Changing a minibinder's interface with an FkbM methyltransferase domain

The target is a methyltransferase FkbM domain-containing protein from Pseudomonadota.

Target sequence: MSEYKELLVFSRPDFVTELLAVRSQEQGSLNVTLKIDAEGFEKQIFLSGFEELADALGDLFKAETVIISREINSGKEFGSVKIQCWADECYSEYFCDLAKQ

Starting minibinder: EPKLSFVLRLKKYDIYIRAEVAEDGSIRFYLRPKEKVGKRLAKAFKKIFRKFEKAKNEEELKKFWKKITKLIAKAPTIRIKKIESEEFFKKV

Folding the sequences together gives this model.
Amino acid sequence: MSEYKELLVFSRPDFVTELLAVRSQEQGSLNVTLKIDAEGFEKQIFLSGFEELADALGDLFKAETVIISREINSGKEFGSVKIQCWADECYSEYFCDLAKQ
Amino acid sequence: EPKLSFVLRLKKYDIYIRAEVAEDGSIRFYLRPKEKVGKRLAKAFKKIFRKFEKAKNEEELKKFWKKITKLIAKAPTIRIKKIESEEFFKKV
Repeated sequence: MSEYKELLVFSRPDFVTELLAVRSQEQGSLNVTLKIDAEGFEKQIFLSGFEELADALGDLFKAETVIISREINSGKEFGSVKIQCWADECYSEYFCDLAKQ
Repeated sequence: EPKLSFVLRLKKYDIYIRAEVAEDGSIRFYLRPKEKVGKRLAKAFKKIFRKFEKAKNEEELKKFWKKITKLIAKAPTIRIKKIESEEFFKKV
């Protein structure tokens, strides 16, 4: 049903080198900026509008592979963002509202 | 409106962590690992992020900060407390 456009992929030996998490006082929105080292190359992404930030980041830090993608052709101005995490034989997925590179 | 800042540097794990309350009341958490976070630390971070999501005020953020130091490593407690206090007073 839904189609997703890949925004960022990282996998071992890539790792998160910097994380900034912000919780807005007024709206309580949860935003995260990630910087990843991919064998010397830097990747970056801003994610906003999490509902389950702790679980998402916990699984993201454990994961061997992470794919972040945005829903396309949904009829919405902006589709949802999906964060997929694979760790050993475990799979999890999380959603947020917006991603910017 | 006072800006509250806590900084922790753990030499054993080469980790830099900062937590702040901005003037508008937003809460910021900053983490800078030097290598891939292991599964044990990832579990600790998950618990820490859960407290971050739920911290409603400065008092809860201080409890959250104490939790970080206990969950991550045996850092020199006196050294960490001195650094945190010194940086806090410098903002006043």

All structures and effects of sequence changes here are computed by a predictive model, not measured.

The first variant changes binder arginine 28 to glutamine, valine 37 to isoleucine, phenylalanine 49 to aspartate and glutamate 53 to arginine. Arg28 rests on target Val22, Val37 on target Phe61, Phe49 on target Leu19, Ala54, Leu57 and Phe61, and Glu53 hydrogen-bonds to the backbone of target Leu53 and Ala54. The combination is predicted to be deleterious. The binder docks differently, with none of the new residues in lasting contact. A charge facing a hydrophobic patch at 49 is one plausible cause. The starting design remains the parent.

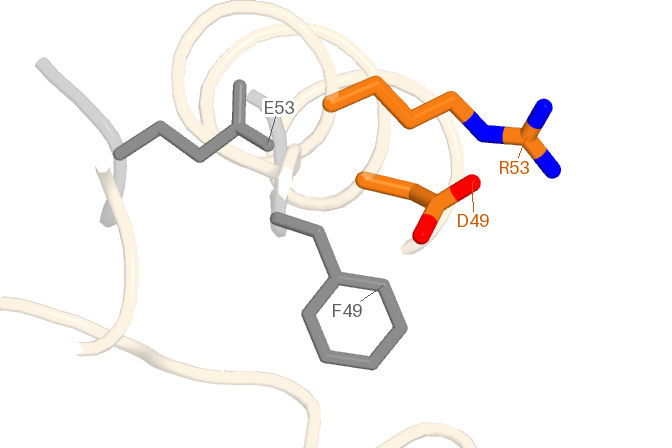
Binder glutamate 53 to arginine and phenylalanine 49 to aspartate, with old side chains gray, new ones orange and target residues, in views that include them, blue. Throughout, dashed lines are the polar contacts of just the one model drawn; the text counts only contacts that most of the models share.

Next, phenylalanine 29 goes to tyrosine and arginine 50 to asparagine. Phe29, in the binder's third strand, pairs its backbone with target Ala21, while Arg50, in the first helix, forms a salt bridge with target Asp55. The predicted loss is large. The model finds no reliable placement for the binder, leaving the cause unresolved.

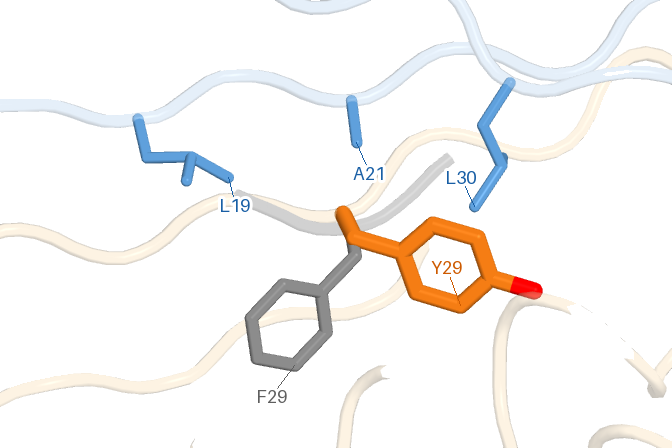
Phenylalanine 29 to tyrosine, with target Leu19, Ala21 and Leu30.

Another variant takes leucine 31 to phenylalanine, glutamate 35 to asparagine, lysine 36 to aspartate and phenylalanine 52 to tryptophan. Leu31 meets target Leu19 and Phe61, Glu35 grazes target Phe15, Lys36 bonds to the backbone of target Phe61 and Ala63, and Phe52 lies against target Ala21, Val22, Arg23 and Leu53. By the model, this variant is far less likely to bind, and its docking is uncertain. Larger rings may crowd the interface, and aspartate cannot donate lysine's hydrogen bonds.

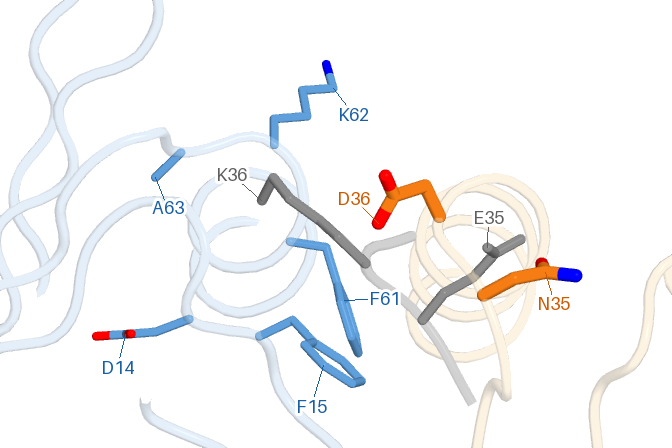
Lysine 36 to aspartate and glutamate 35 to asparagine, overlaid on the parent's pose near target Phe15, Phe61 and Ala63.

Lysine 36 to arginine is tried alone. This loop lysine lies on target Phe15 as well as bonding to the target backbone. The substitution is predicted to be beneficial and enters the parent. Arg36 keeps Phe15, reaches target Arg12 and bonds to the backbone of target Asp14 and Ala63. Its broad guanidinium group probably suits these backbone oxygens well enough to offset the like charge of Arg12. Nearby, binder Arg32 gains a salt bridge with target Glu18 as binder Tyr30 loses its hydrogen bond there.

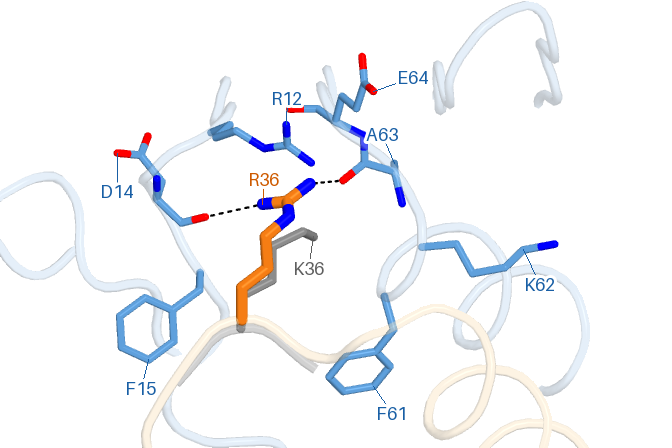
Lysine 36 to arginine, with target Arg12, Asp14, Phe15 and Ala63.

Proline 33 to tyrosine comes with lysine 46 to arginine, arginine 50 to alanine and glutamate 53 to arginine. Pro33 touches target Thr17, Lys46 and Arg50 pair with target Asp55, and Glu53 bonds to the backbone of target Leu53 and Ala54. The set is predicted to be strongly deleterious, and no dependable complex emerges. One suspect is Arg53, which cannot accept hydrogen bonds as glutamate does.

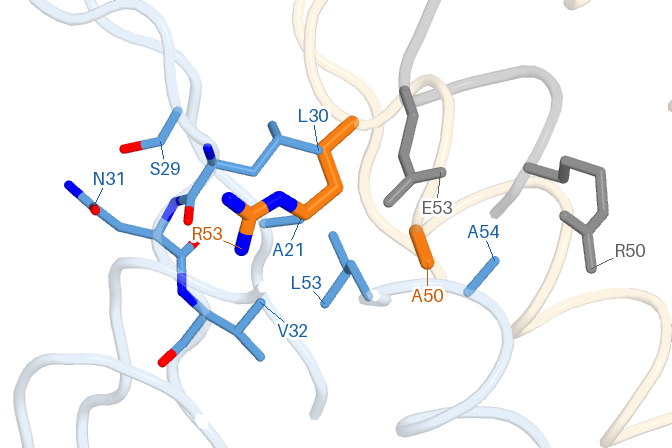
Glutamate 53 to arginine and arginine 50 to alanine, overlaid on the parent's pose near target Leu30, Leu53 and Ala54.

The next variant changes isoleucine 27 to methionine and phenylalanine 52 to leucine. Ile27 pairs its backbone with target Arg23, and Phe52 now sits against target Ala21 and Leu30. The result is a predicted loss. Met27 keeps the pairing and adds packing on Arg23, but Leu52 gives up Ala21 and Leu30, making only a backbone hydrogen bond to Arg23. Leucine may fill the ring's space poorly.

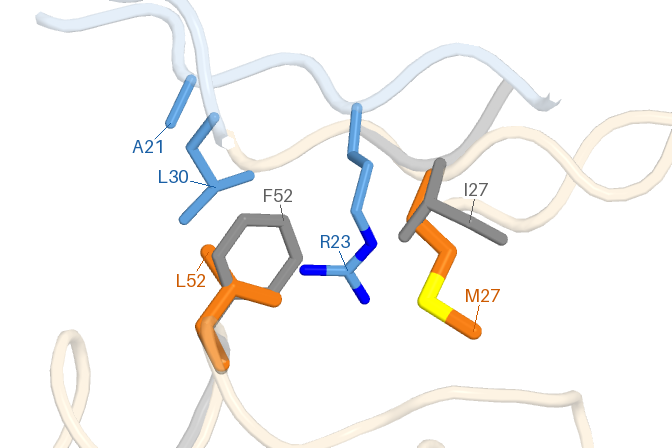
Phenylalanine 52 to leucine and isoleucine 27 to methionine, with target Ala21, Arg23 and Leu30.

Lysine 46 to glutamate is paired with glutamate 53 to glutamine. Lys46 holds a salt bridge with target Asp55, and Glu53 bonds to the backbone of target Leu53 and Ala54. The model rates the pair much less likely to bind. Glu46 puts a negative charge beside Asp55, Gln53 loses the bond to Leu53, and binder Phe49 leaves target Leu19 and Phe61. Repulsion and weaker backbone bonding could both contribute.

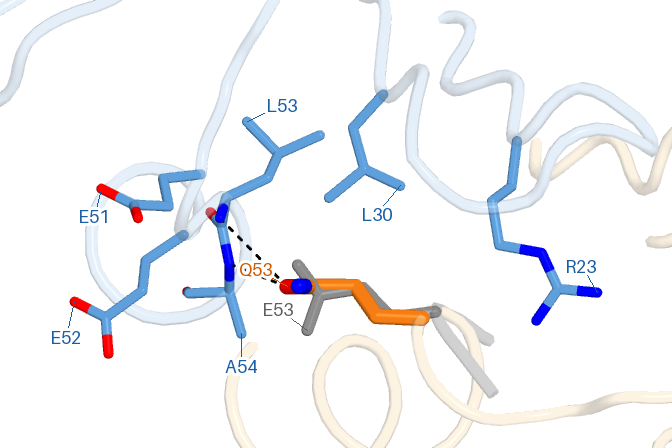
Glutamate 53 to glutamine, with target Arg23, Leu30, Leu53 and Ala54.

Phenylalanine 45 to leucine alters a helix residue that leans on target Phe61. It is predicted to be deleterious. Leu45 still reaches Phe61, so contact alone seems insufficient; an aromatic ring may fit better against the target's ring.

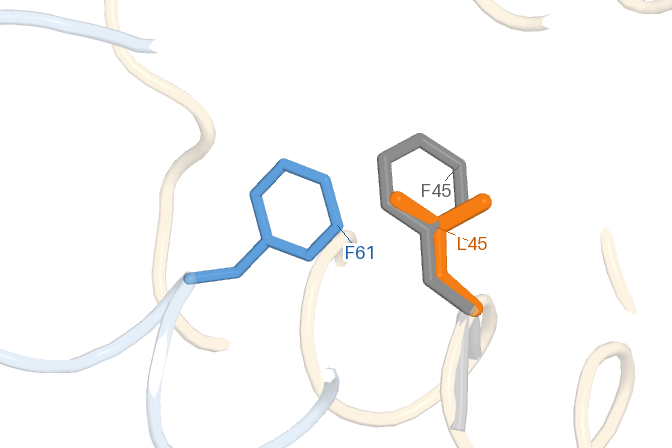
Phenylalanine 45 to leucine, with target Phe61.

In the third strand, glycine 25 goes to arginine and phenylalanine 29 to leucine. Gly25 only brushes target Gln25, and Phe29 pairs with target Ala21. Together they give a predicted gain, and both join the parent. Arg25 lies against Gln25 and hydrogen-bonds to it through its own backbone, while Leu29 preserves the pairing. The added contact may secure the strand's end, though either substitution could be responsible.

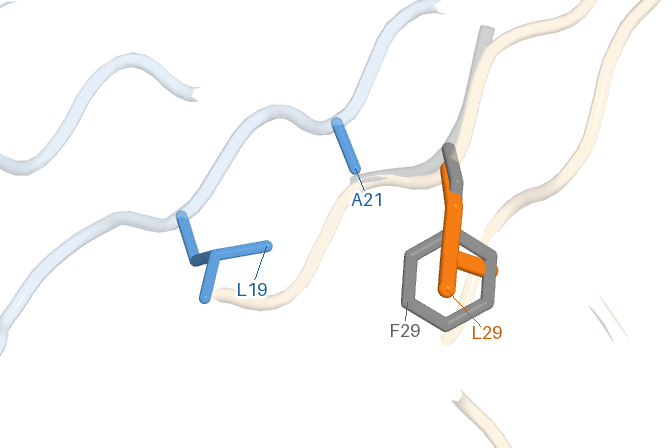
Phenylalanine 29 to leucine, with target Leu19 and Ala21.

Leucine 31 to phenylalanine now appears alone, at a residue whose backbone pairs with target Leu19. A large loss is predicted. Phe31 keeps the pairing and adds packing against target Leu19 and Phe61, while binder Ala55 loses its backbone bond to target Arg23. The new contacts do not explain the loss, but the ring may be too bulky here.

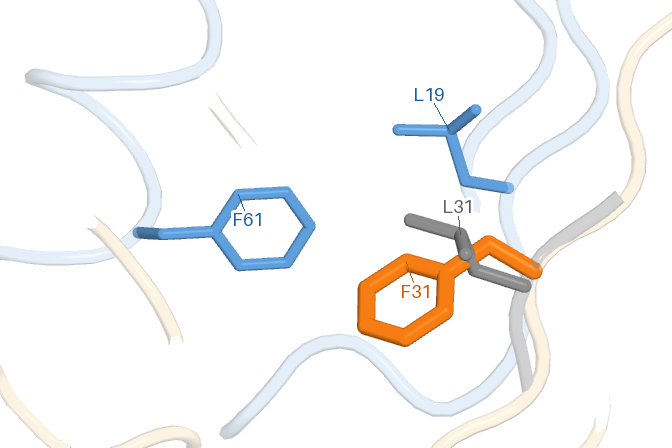
Leucine 31 to phenylalanine, with target Leu19 and Phe61.

Arginine 28, arginine 36 and lysine 56 each go to tryptophan, alongside glutamate 53 to valine. Arg28 touches target Val22, Lys56 touches target Arg23 and Gln25, and Arg36 and Glu53 bond to the target backbone. This variant is less likely to bind, by the model. Trp28 and Trp56 add contact with target Leu20 and Gly28, respectively, but Trp36 loses the bond to target Asp14 and Val53 those to target Leu53 and Ala54. Extra packing may not repay the lost hydrogen bonds.

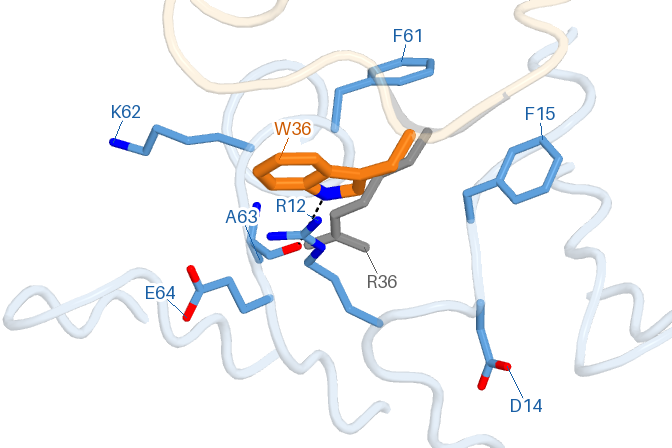
Arginine 36 to tryptophan, with target Arg12, Asp14, Phe15 and Ala63.

Lysine 34 to methionine accompanies arginine 50 to isoleucine. Lys34 skims target Phe15, and Arg50 contacts target Ala54 and Asp55. The pair is predicted to be deleterious. Met34 stays peripheral, Ile50 keeps only Ala54, and binder Arg32 loses its salt bridge with target Glu18. Less polar side chains may suit these edge positions poorly, though the cause is unclear.

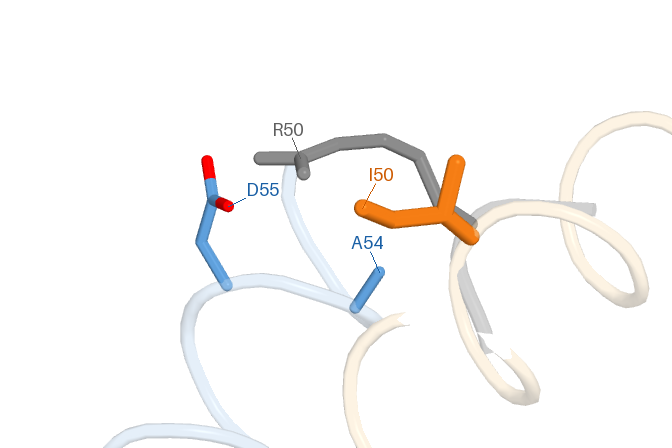
Arginine 50 to isoleucine, with target Ala54 and Asp55.

Phenylalanine 52 to threonine replaces the ring resting on target Ala21. The predicted loss is large. Thr52 makes no lasting contact, the binder shifts, and binder Ile27 no longer pairs with target Arg23. The ring may help seat the neighboring strand.

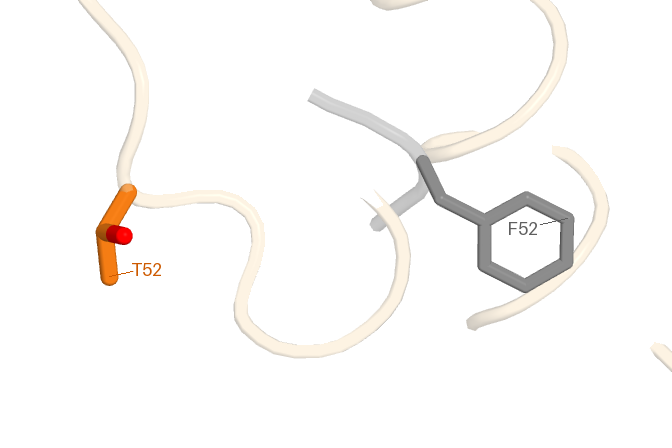
Binder phenylalanine 52 to threonine.

Phenylalanine 52 to isoleucine puts a different hydrophobic residue at the same contact with target Ala21. It is predicted to be strongly deleterious. Ile52 only grazes target Arg23 and Leu30, suggesting that phenylalanine's shape and reach matter beyond its hydrophobicity.

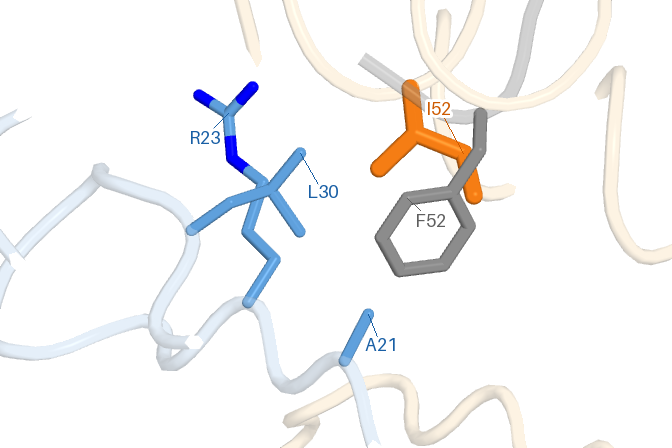
Phenylalanine 52 to isoleucine, with target Ala21, Arg23 and Leu30.

Another set changes leucine 31 to isoleucine, phenylalanine 45 to tyrosine, phenylalanine 49 to isoleucine and arginine 50 to glutamate. Leu31 pairs with target Leu19, Phe45 touches target Phe61, Phe49 covers target Leu19, Ala54, Leu57 and Phe61, and Arg50 bridges to target Asp55. This variant is more likely to bind, by the model, and becomes the parent. Ile31 picks up Phe61, Tyr45 keeps it, and Ile49 settles on target Leu53, Ala54 and Leu57. Glu50 sits near the like-charged Asp55, so the old salt bridge is dispensable in this setting. Better hydrophobic fit is plausible, but no single substitution can be credited.

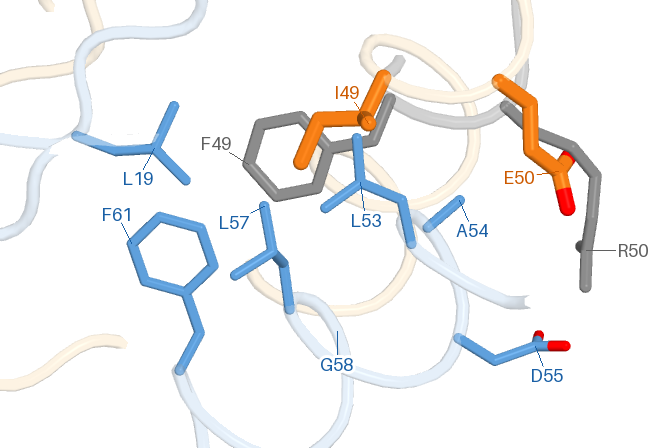
Phenylalanine 49 to isoleucine and arginine 50 to glutamate, with target Leu53, Ala54, Asp55, Leu57 and Phe61.

Tyrosine 45 to methionine is combined with alanine 55 to tryptophan. Tyr45 lies on target Phe61, and the backbone of loop residue Ala55 bonds to target Arg23. A large predicted loss follows. Both contacts persist and so offer no explanation, although the result fits a preference for a ring at 45.

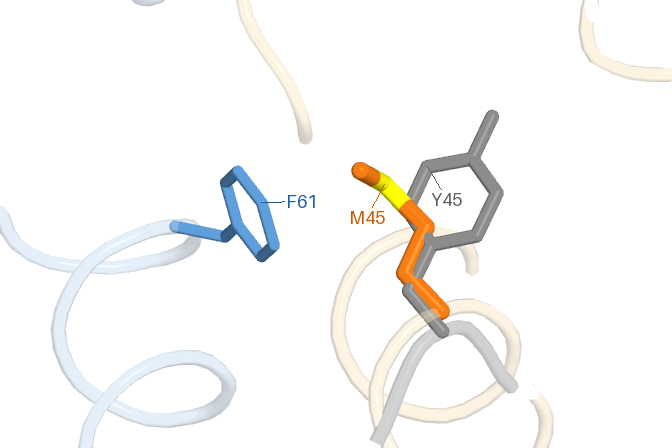
Tyrosine 45 to methionine, with target Phe61.

Arginine 28 goes to valine, arginine 32 to asparagine, lysine 34 to arginine and arginine 36 to histidine. Arg28 covers target Leu20 and Val22, Arg32 pairs with target Glu18, Lys34 grazes target Phe15, and Arg36 bonds to the backbone of target Lys62 and Ala63. The model finds this variant far less likely to bind. It docks differently, with no stable contact at these positions, perhaps because the shorter replacements cannot match arginine's reach.

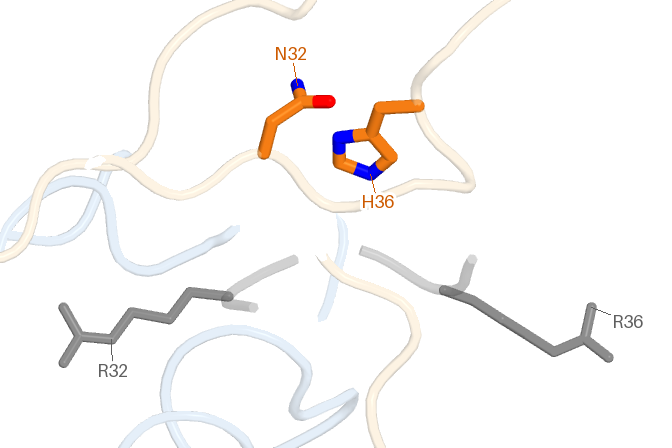
Binder arginine 36 to histidine and arginine 32 to asparagine.

Arginine 28 to threonine changes only the strand residue lying across target Leu20 and Val22. It is predicted to be strongly deleterious. Thr28 just brushes Leu20 and loses Val22, suggesting that arginine's long aliphatic stem provides useful packing.

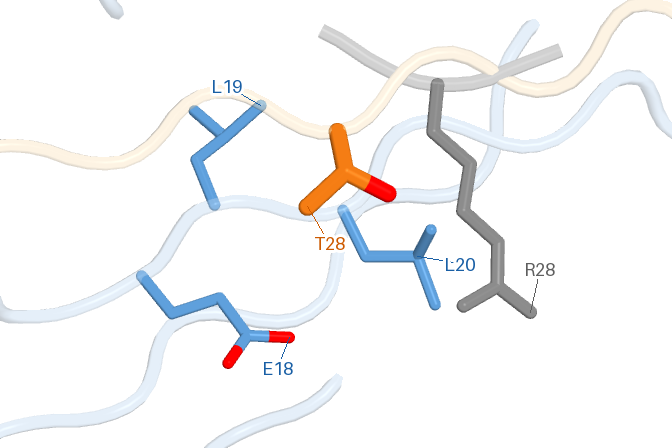
Arginine 28 to threonine, with target Glu18, Leu19 and Leu20.

The best design overall carries Arg25, Leu29, Ile31, Arg36, Tyr45, Ile49 and Glu50. Its interface is confidently modelled, and it is predicted to be far more likely to bind than the starting design.

Final minibinder: EPKLSFVLRLKKYDIYIRAEVAEDRSIRLYIRPKERVGKRLAKAYKKIIEKFEKAKNEEELKKFWKKITKLIAKAPTIRIKKIESEEFFKKV

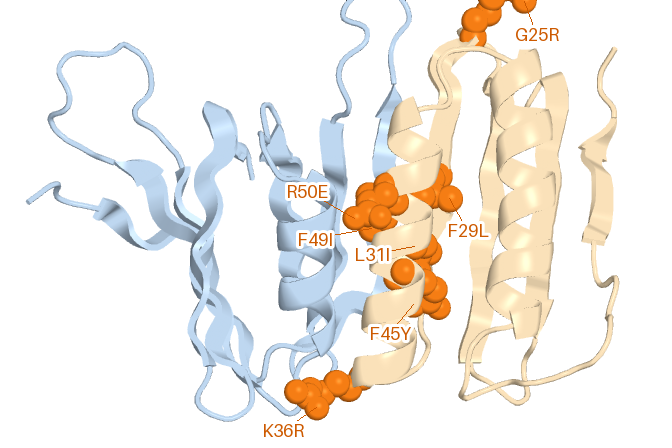
The final complex, with the target pale blue, the binder pale orange and side chains that differ from the start as orange spheres.

Against this target, the predictions favor a binder strand whose positions 27, 29 and 31 pair with target Arg23, Ala21 and Leu19. They favor arginine at 28 across target Leu20 and Val22, and arginine at 36 against the target backbone around Ala63. In the helix, they favor an aromatic residue at 45 against target Phe61 and phenylalanine at 52 against target Ala21 and Leu30. Support is less direct for a hydrophobic residue at 49, lysine at 46 beside target Asp55, glutamate at 53, and arginines at 25 and 32, since these change only in combinations. The predictions argue against phenylalanine at 31, a short side chain at 28, and trading the rings at 45 or 52 for smaller side chains.